A proline, set in a loop between two helices and flanked by glycine, tyrosine and threonine, is the most distinctive residue of this site on a bacterial HTH cro/C1-type domain-containing protein. The binder is an antibody Fv, numbered sequentially along each chain.

The target sequence is MITELNNKQQSKADKELAAYRLRQARIDAGYPTANHASVSFGWSIKTYLQHEEAKRPFNAETALKYSKAFKVSSVWLLGGNADV

The starting design is VH: DVQLQESGPSLVKPSQTLSLTCSVTGDSVSSRFWSWIRKFPGNRLEYMGYVLKNGDTHYNPSLKSRISITRDTSKNQYYLDLNSVTTEDTATYYCANSNYDYWGQGTLVTVSA VL: DIVLTQSPATLSVTPGNSVSLSCRASQSISRELHWYQQKSHESPRLLIKYASESASGIPSRFRGRGRGTRFRLSINSVETEDFGMYFCQQIYSTDITFGGGTKLEIK

A model of the two together, with the target as the first chain:
Amino acid sequence: MITELNNKQQSKADKELAAYRLRQARIDAGYPTANHASVSFGWSIKTYLQHEEAKRPFNAETALKYSKAFKVSSVWLLGGNADV
Amino acid sequence: DVQLQESGPSLVKPSQTLSLTCSVTGDSVSSRFWSWIRKFPGNRLEYMGYVLKNGDTHYNPSLKSRISITRDTSKNQYYLDLNSVTTEDTATYYCANSNYDYWGQGTLVTVSA
Amino acid sequence: DIVLTQSPATLSVTPGNSVSLSCRASQSISRELHWYQQKSHESPRLLIKYASESASGIPSRFRGRGRGTRFRLSINSVETEDFGMYFCQQIYSTDITFGGGTKLEIK
Repeated sequence: MITELNNKQQSKADKELAAYRLRQARIDAGYPTANHASVSFGWSIKTYLQHEEAKRPFNAETALKYSKAFKVSSVWLLGGNADV
Repeated sequence: DVQLQESGPSLVKPSQTLSLTCSVTGDSVSSRFWSWIRKFPGNRLEYMGYVLKNGDTHYNPSLKSRISITRDTSKNQYYLDLNSVTTEDTATYYCANSNYDYWGQGTLVTVSA
Repeated sequence: DIVLTQSPATLSVTPGNSVSLSCRASQSISRELHWYQQKSHESPRLLIKYASESASGIPSRFRGRGRGTRFRLSINSVETEDFGMYFCQQIYSTDITFGGGTKLEIK
């Protein structure tokens, strides 16, 4: 019970950190809107915004895709300590 | 801190080109996207367009091909050119940064014969 | 274009009372909406970003909420310095737009 609650809280924090870093990376890469980025790279804007809003976590494969687009570390996007 | 300052003429005659400069300090124009926004008499705001980090631009469709936004990275400035102005282009013009948390003080441009 | 409809157009309030301003989008824009305050002869001031995140240095009496098509800005215990224009802005579309504004004035 307590372990499940702690895991939920940790997972929520991980999702929110990744979402925050993704938004910052998009803006720093020079994309004014999520639509602009999604069109530029051929992404689904619905799926992208779910990741930026912390509504859905994104996995390492997706983080690599975003990292190439925004020129940041995929490990950092997922909450790690790598250089941006 | 980022600072933005608009400069240019305050009076432009109809059919001429309105040309404004935004001078940026505290950040690089080549590192961000940058915007022009104007406020008409009557308190209506209009987003005019932006220049992207890579130099590409996006413009409000209502301005059609009258608008041009350019930059000079060596001077750390970006520019607005609005061609063929009419009295309906009378407004206060603002430059703003990517996150819209820094704006210039605004410059009133009057289009009058 | 995504149309943002702000209501009411004018809101009269006695300082100390609380108010809520509305912004409605013509289609879903998720949380991609900012709120600004603009006083006479001043530049717009970013208050709330992404529907609910306070901008730097904004008093806690300003709070935003909403998602999709309906957004609200609440101002608890309005102060005399709060009177002026309030605008919403959507940054969902590549074609960025503003709402028509709400004037907050003293009752």

All structures and effects described here come from computational prediction, and none is confirmed by experiment. Each variant is made from, and compared with, the best design so far, called the reference. Binder residues are marked heavy or light, and all others belong to the target.

At the outset, heavy Phe33, Tyr50 and Leu52 gather around that proline, Pro32. The light chain covers the neighbouring helices, where light Arg67 forms a salt bridge with target Glu53, and light Glu53 forms one with target Arg23.

The first variant is light E32Q/Y92H. Light Glu32 packs against Leu49, close to the like charges of target Glu52 and Glu53, while light Tyr92 lies on Ile45 and Leu49. Given these mutations, the variant is expected to surpass the starting design in binding, and it becomes the reference. Light Gln32 keeps the Leu49 contact and hydrogen-bonds to target Glu53, as does the backbone of light Arg31, whereas light His92 only grazes the target. Trading a repelled carboxylate for an amide probably helps, although the two mutations are not separated.

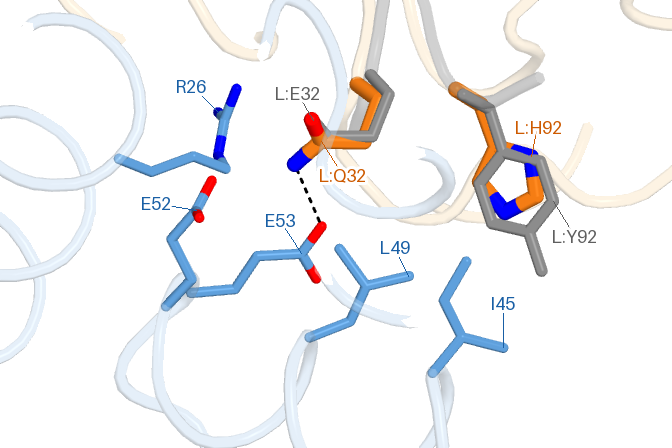
Light E32Q/Y92H near target Ile45, Leu49, Glu52 and Glu53, with old side chains in gray, new ones in orange and target residues in blue. The close-ups each come from a single predicted structure, whose polar contacts are dashed; the discussion ignores those that don't recur across predictions.

Light D95P replaces a CDR-L3 aspartate that has no steady contact with the target. The mutation is predicted to stabilize binding and is carried forward. The proline makes no steady contact either, but light His92 now forms a backbone-to-backbone hydrogen bond with Asn35 and packs on Ile45, and light Ser93 settles against Asn35. Proline restricts the backbone, so it may hold the loop in a shape that suits the target.

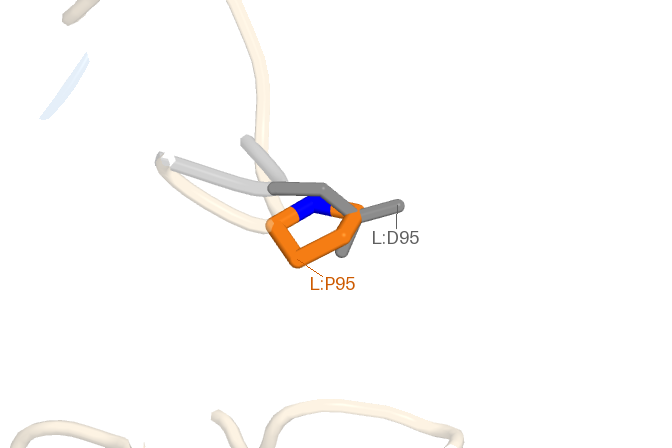
Light D95P, with no target residue near enough to be drawn.

Heavy K53A is paired with light Y50E. The lysine hydrogen-bonds to the backbone of Asp28, and the tyrosine rests against Arg23. Modelled engagement of the target is greatly reduced relative to the reference. Heavy Ala53 loses the hydrogen bond, and light Glu50, though still against Arg23, brings its charge close to target Glu52 and Glu53. Either the lost bond or the repulsion could be responsible.

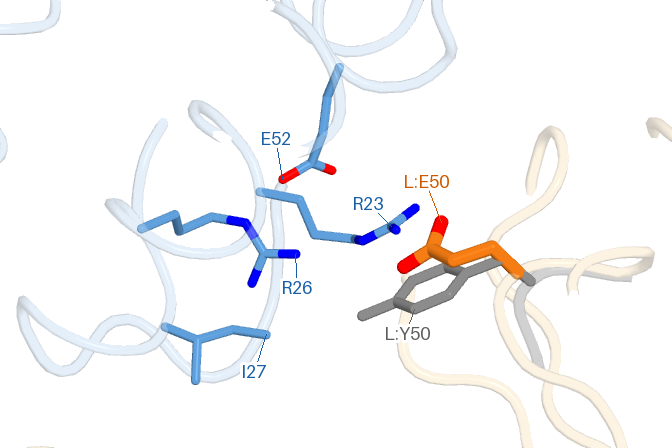
Light Y50E with target Arg23, Arg26, Ile27 and Glu52.

Light Y50D/S93G alters the same tyrosine on Arg23, together with the serine on Asn35. This variant is expected to fall far short of the reference in binding. No reliable pose emerges, so its contacts cannot be read. Aspartate may be repelled by the nearby target glutamates, and glycine may loosen CDR-L3.

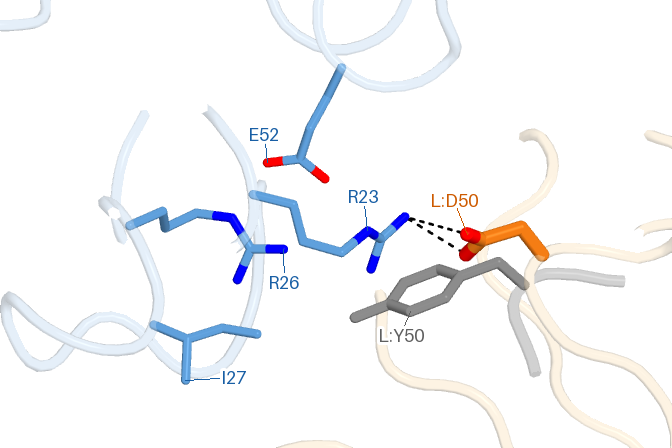
Light Y50D with target Arg23, Arg26, Ile27 and Glu52.

Light T94N changes a threonine that only brushes Thr33. The computed effect on binding is stabilizing, and the variant becomes the reference. The asparagine lightly touches Thr33 and His36, while heavy Phe33 loses its packing on Gly30 and heavy Leu52 its packing on His36. These contacts do not explain the gain.

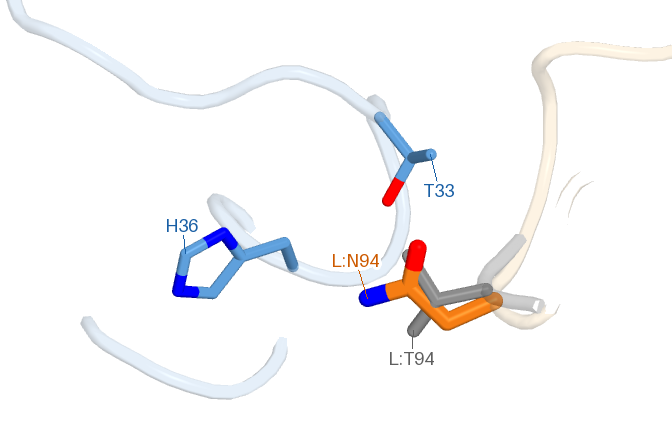
Light T94N beside target Thr33 and His36.

Heavy S31Y with light I91T changes a serine without steady target contact and an isoleucine that grazes Pro32, Thr33 and Ala34. Predicted engagement is comparable to that of the reference, which is retained. Light Thr91 grazes the same residues, and heavy Tyr31 just reaches Asp28. Heavy Arg32 gains a salt bridge to Asp28 and heavy Tyr50 a hydrogen bond to His36, so added polar contacts need not bring a net benefit.

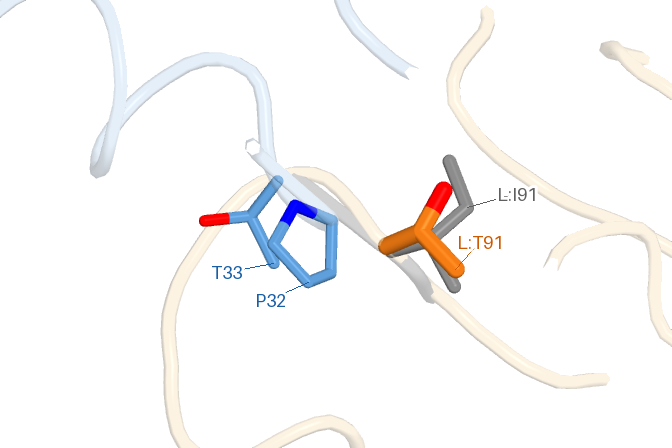
Light I91T beside target Pro32 and Thr33.

In heavy H58Y/N99S, the histidine being replaced packs on His36 and the asparagine skims Ile27. The variant is expected to surpass the reference in binding, and both mutations are kept. Neither new residue touches the target steadily, but heavy Phe33 now packs on Ile27 and heavy Leu52 on Gly30. The benefit may be indirect, through better seating of these hydrophobic neighbours, and cannot be assigned to either mutation alone.

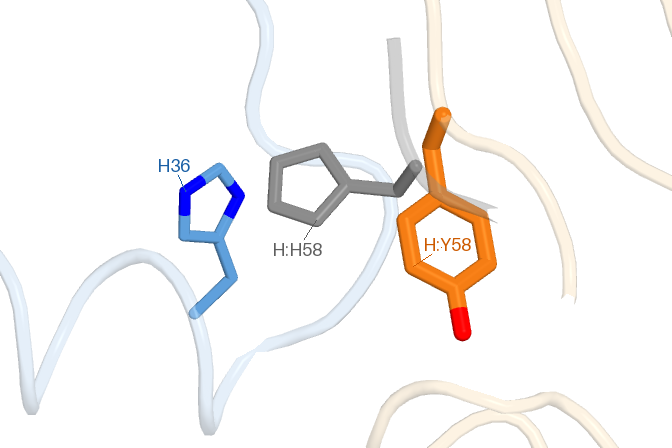
Heavy H58Y near target His36.

Light S93V exchanges the serine against Asn35 for a branched, nonpolar residue. It is predicted to be strongly destabilizing for binding. Valine still meets Asn35, but packing is lost between heavy Phe33 and Ile27, heavy Leu52 and Gly30, and light Ser30 and Leu49. Losses in both chains suggest that the overall fit depends on a small polar residue here.

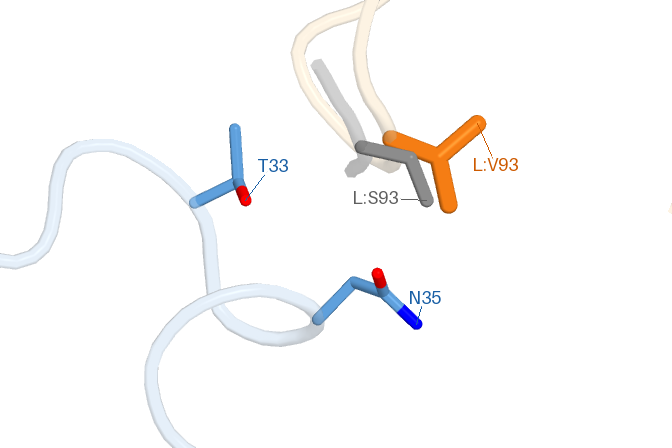
Light S93V with target Thr33 and Asn35.

Heavy Y50L removes an aromatic ring that lies against Pro32. Computed engagement drops far below that of the reference. Leucine only grazes Pro32 and His36, and the contacts around Asn35 rearrange, with light His92 losing its backbone-to-backbone bond while other hydrogen bonds form. Aromatic faces stack well on proline rings, and leucine probably cannot supply an equivalent surface.

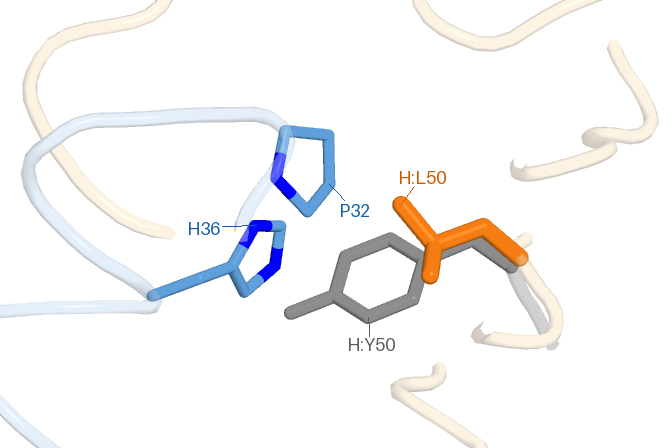
Heavy Y50L with target Pro32 and His36, the old binder laid onto the new pose.

Light Y50V alters only the tyrosine on Arg23. The variant is expected to fall short of the reference in binding. Valine keeps the contact and nothing else visibly changes, so the explanation is tentative: a broad ring may support the arginine better than a short aliphatic side chain does.

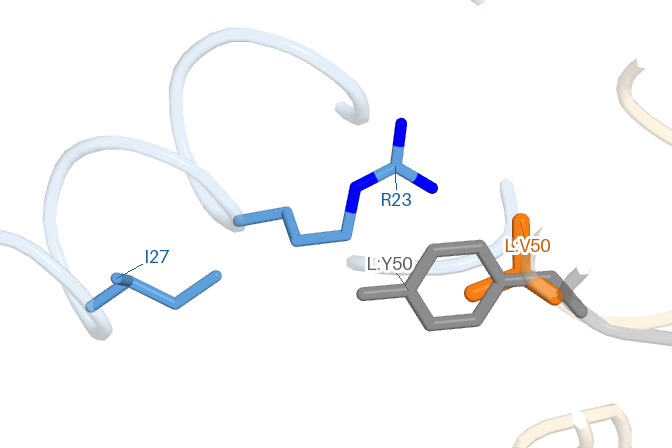
Light Y50V with target Arg23 and Ile27.

Heavy L52I is combined with light I91D. The leucine covers Gly30 and Pro32, and the isoleucine sits at the margin of Pro32, Thr33 and Ala34. The pair is predicted to destabilize binding severely, and it yields no dependable pose. Light position 91 accommodated neutral threonine in an earlier pair, so a partly buried charge is one plausible cause, and the altered branching at heavy position 52 is another.

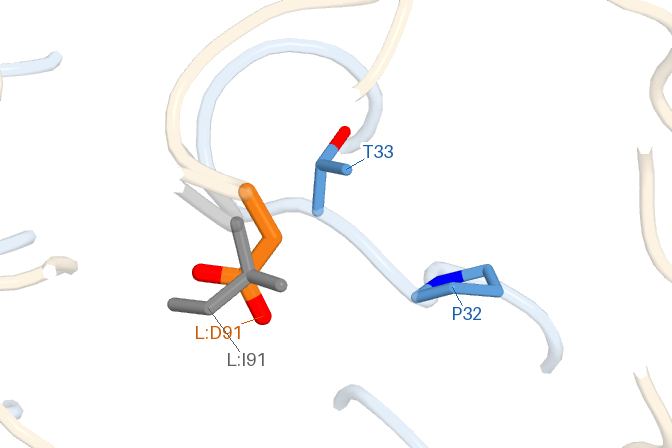
Light I91D near target Pro32 and Thr33, the variant laid onto the earlier design's pose.

Heavy Y50R puts a long, charged side chain in place of the ring on Pro32. Modelled engagement is much reduced relative to the reference. Arginine does pack on the proline, but, as with leucine here, heavy Leu52 leaves Gly30 and light Ser30 leaves Leu49. Contact alone seems insufficient, and both substitutions point to a need for the shape of the tyrosine.

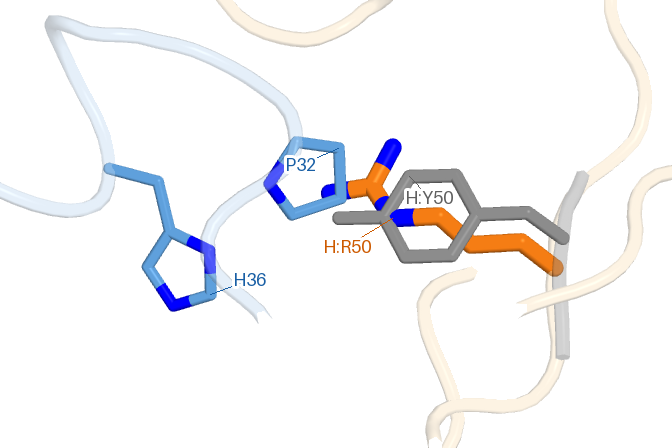
Heavy Y50R with target Pro32 and His36.

Heavy L52A with light H92Y shortens the leucine on Gly30 and Pro32 and restores the original tyrosine where histidine engages Asn35 and Ile45. The variant is expected to bind far less well than the reference. Light Tyr92 packs on Ile45 and Leu49 and keeps a backbone hydrogen bond to Asn35, but heavy Ala52 has no steady contact. The pose shifts, taking heavy Tyr50 off Pro32 and heavy Lys53 away from Asp28. Either a gap left by the leucine or the larger ring could drive this movement.

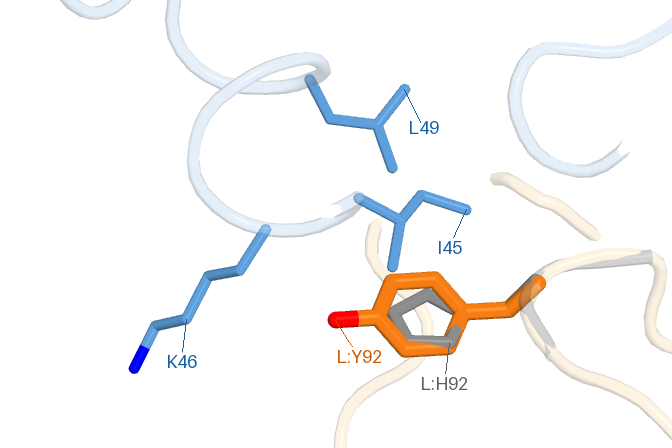
Light H92Y with target Ile45, Lys46 and Leu49, the old binder laid onto the new pose.

Heavy K53R with light Q32A changes the lysine bonded to the Asp28 backbone and the glutamine that meets Leu49 and target Glu53. The computed effect on binding is strongly destabilizing, and no pose is predicted with confidence. Alanine cannot reproduce the amide's hydrogen bond, and arginine, despite conserving charge, may fit poorly. Their contributions remain unresolved.

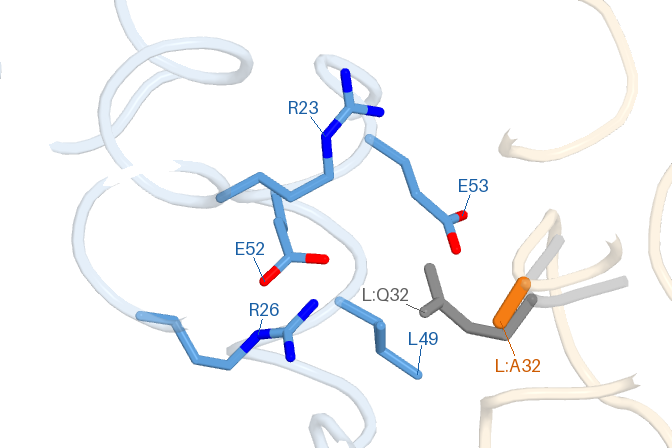
Light Q32A with target Arg23, Arg26, Leu49, Glu52 and Glu53.

Heavy F33V with light H92L replaces the phenylalanine on Ile27 and Pro32 and the histidine on Asn35 and Ile45. Predicted engagement is reduced relative to the reference. Light Leu92 retains the histidine's contacts, adding packing on Leu49 and a backbone hydrogen bond to Thr33. Heavy Val33 touches Gly30 and Pro32 but no longer reaches Ile27. The missing phenyl ring is therefore the likelier cause, though it is not tested alone.

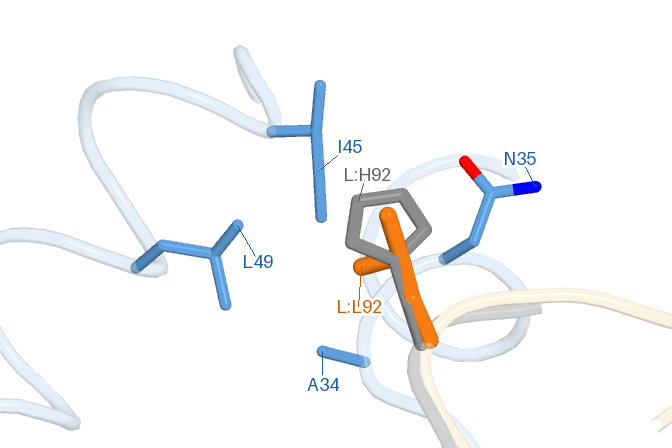
Light H92L with target Ala34, Asn35, Ile45 and Leu49.

Heavy F33E with light Q32W again changes the phenylalanine on Ile27 and Pro32, along with the glutamine at Leu49 and target Glu53. The variant is expected to fall well short of the reference in binding. Its pose is too uncertain to interpret, but a carboxylate is ill suited to a nonpolar patch, and tryptophan may crowd the space that glutamine occupies.

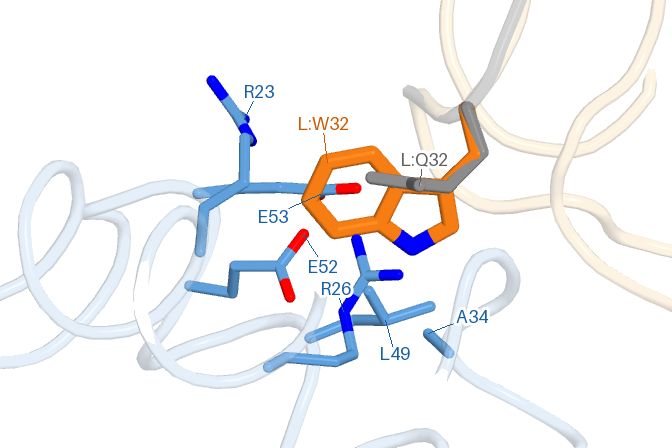
Light Q32W with target Arg23, Arg26, Leu49, Glu52 and Glu53, the variant laid onto the earlier design's pose.

Light S93Y introduces a large ring in place of the serine on Asn35. It is predicted to destabilize binding greatly. Tyrosine keeps that contact and light Arg67 now packs on Lys55, but the packing on Ile27, Gly30 and Leu49 that was lost with valine is lost again. Both results suggest little tolerance for anything bulkier than serine.

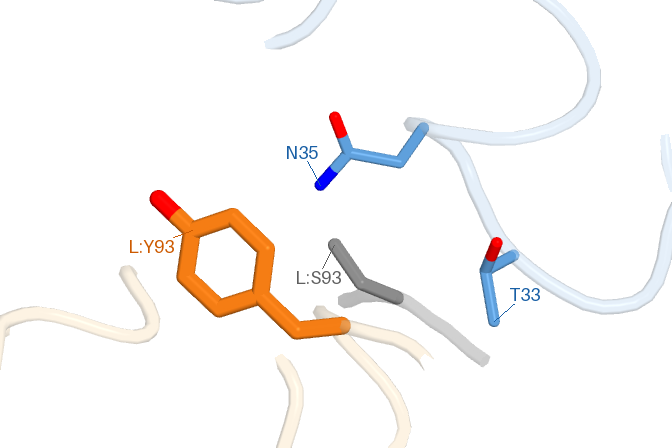
Light S93Y with target Thr33 and Asn35.

The best design overall is thus the reference carrying heavy H58Y/N99S and light E32Q/Y92H/T94N/D95P. It is predicted to bind far better than the starting design, with a confidently modelled interface.

Its sequence is VH: DVQLQESGPSLVKPSQTLSLTCSVTGDSVSSRFWSWIRKFPGNRLEYMGYVLKNGDTYYNPSLKSRISITRDTSKNQYYLDLNSVTTEDTATYYCANSSYDYWGQGTLVTVSA VL: DIVLTQSPATLSVTPGNSVSLSCRASQSISRQLHWYQQKSHESPRLLIKYASESASGIPSRFRGRGRGTRFRLSINSVETEDFGMYFCQQIHSNPITFGGGTKLEIK

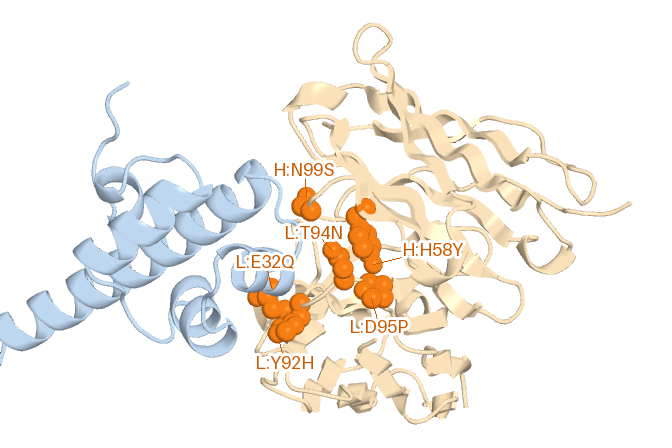
The final complex, with the target in pale blue, the binder in pale orange and side chains that differ from the start as orange spheres.

For this target, the predictions favor a hydrophobic cluster over Ile27, Gly30 and Pro32, made of heavy Phe33, Tyr50 and Leu52, with heavy Lys53 reaching the Asp28 backbone. Of these, heavy Tyr50 has the most direct support, since the others change only in pairs. Target Glu53 is best met by hydrogen-bonding and basic groups, namely light Ser30, Gln32 and Arg67, and Arg23 by the ring of light Tyr50 and the charge of light Glu53. In CDR-L3, the favored arrangement has light His92 bonding to Asn35 through its backbone, a small serine at 93, asparagine at 94 and proline at 95, with light Ile96 on Thr33. The predictions argue against enlarging light Ser93 or giving up the ring of either Tyr50 and, less directly, against shrinking the hydrophobic cluster or placing acidic side chains on the proline patch or near target Glu52 and Glu53.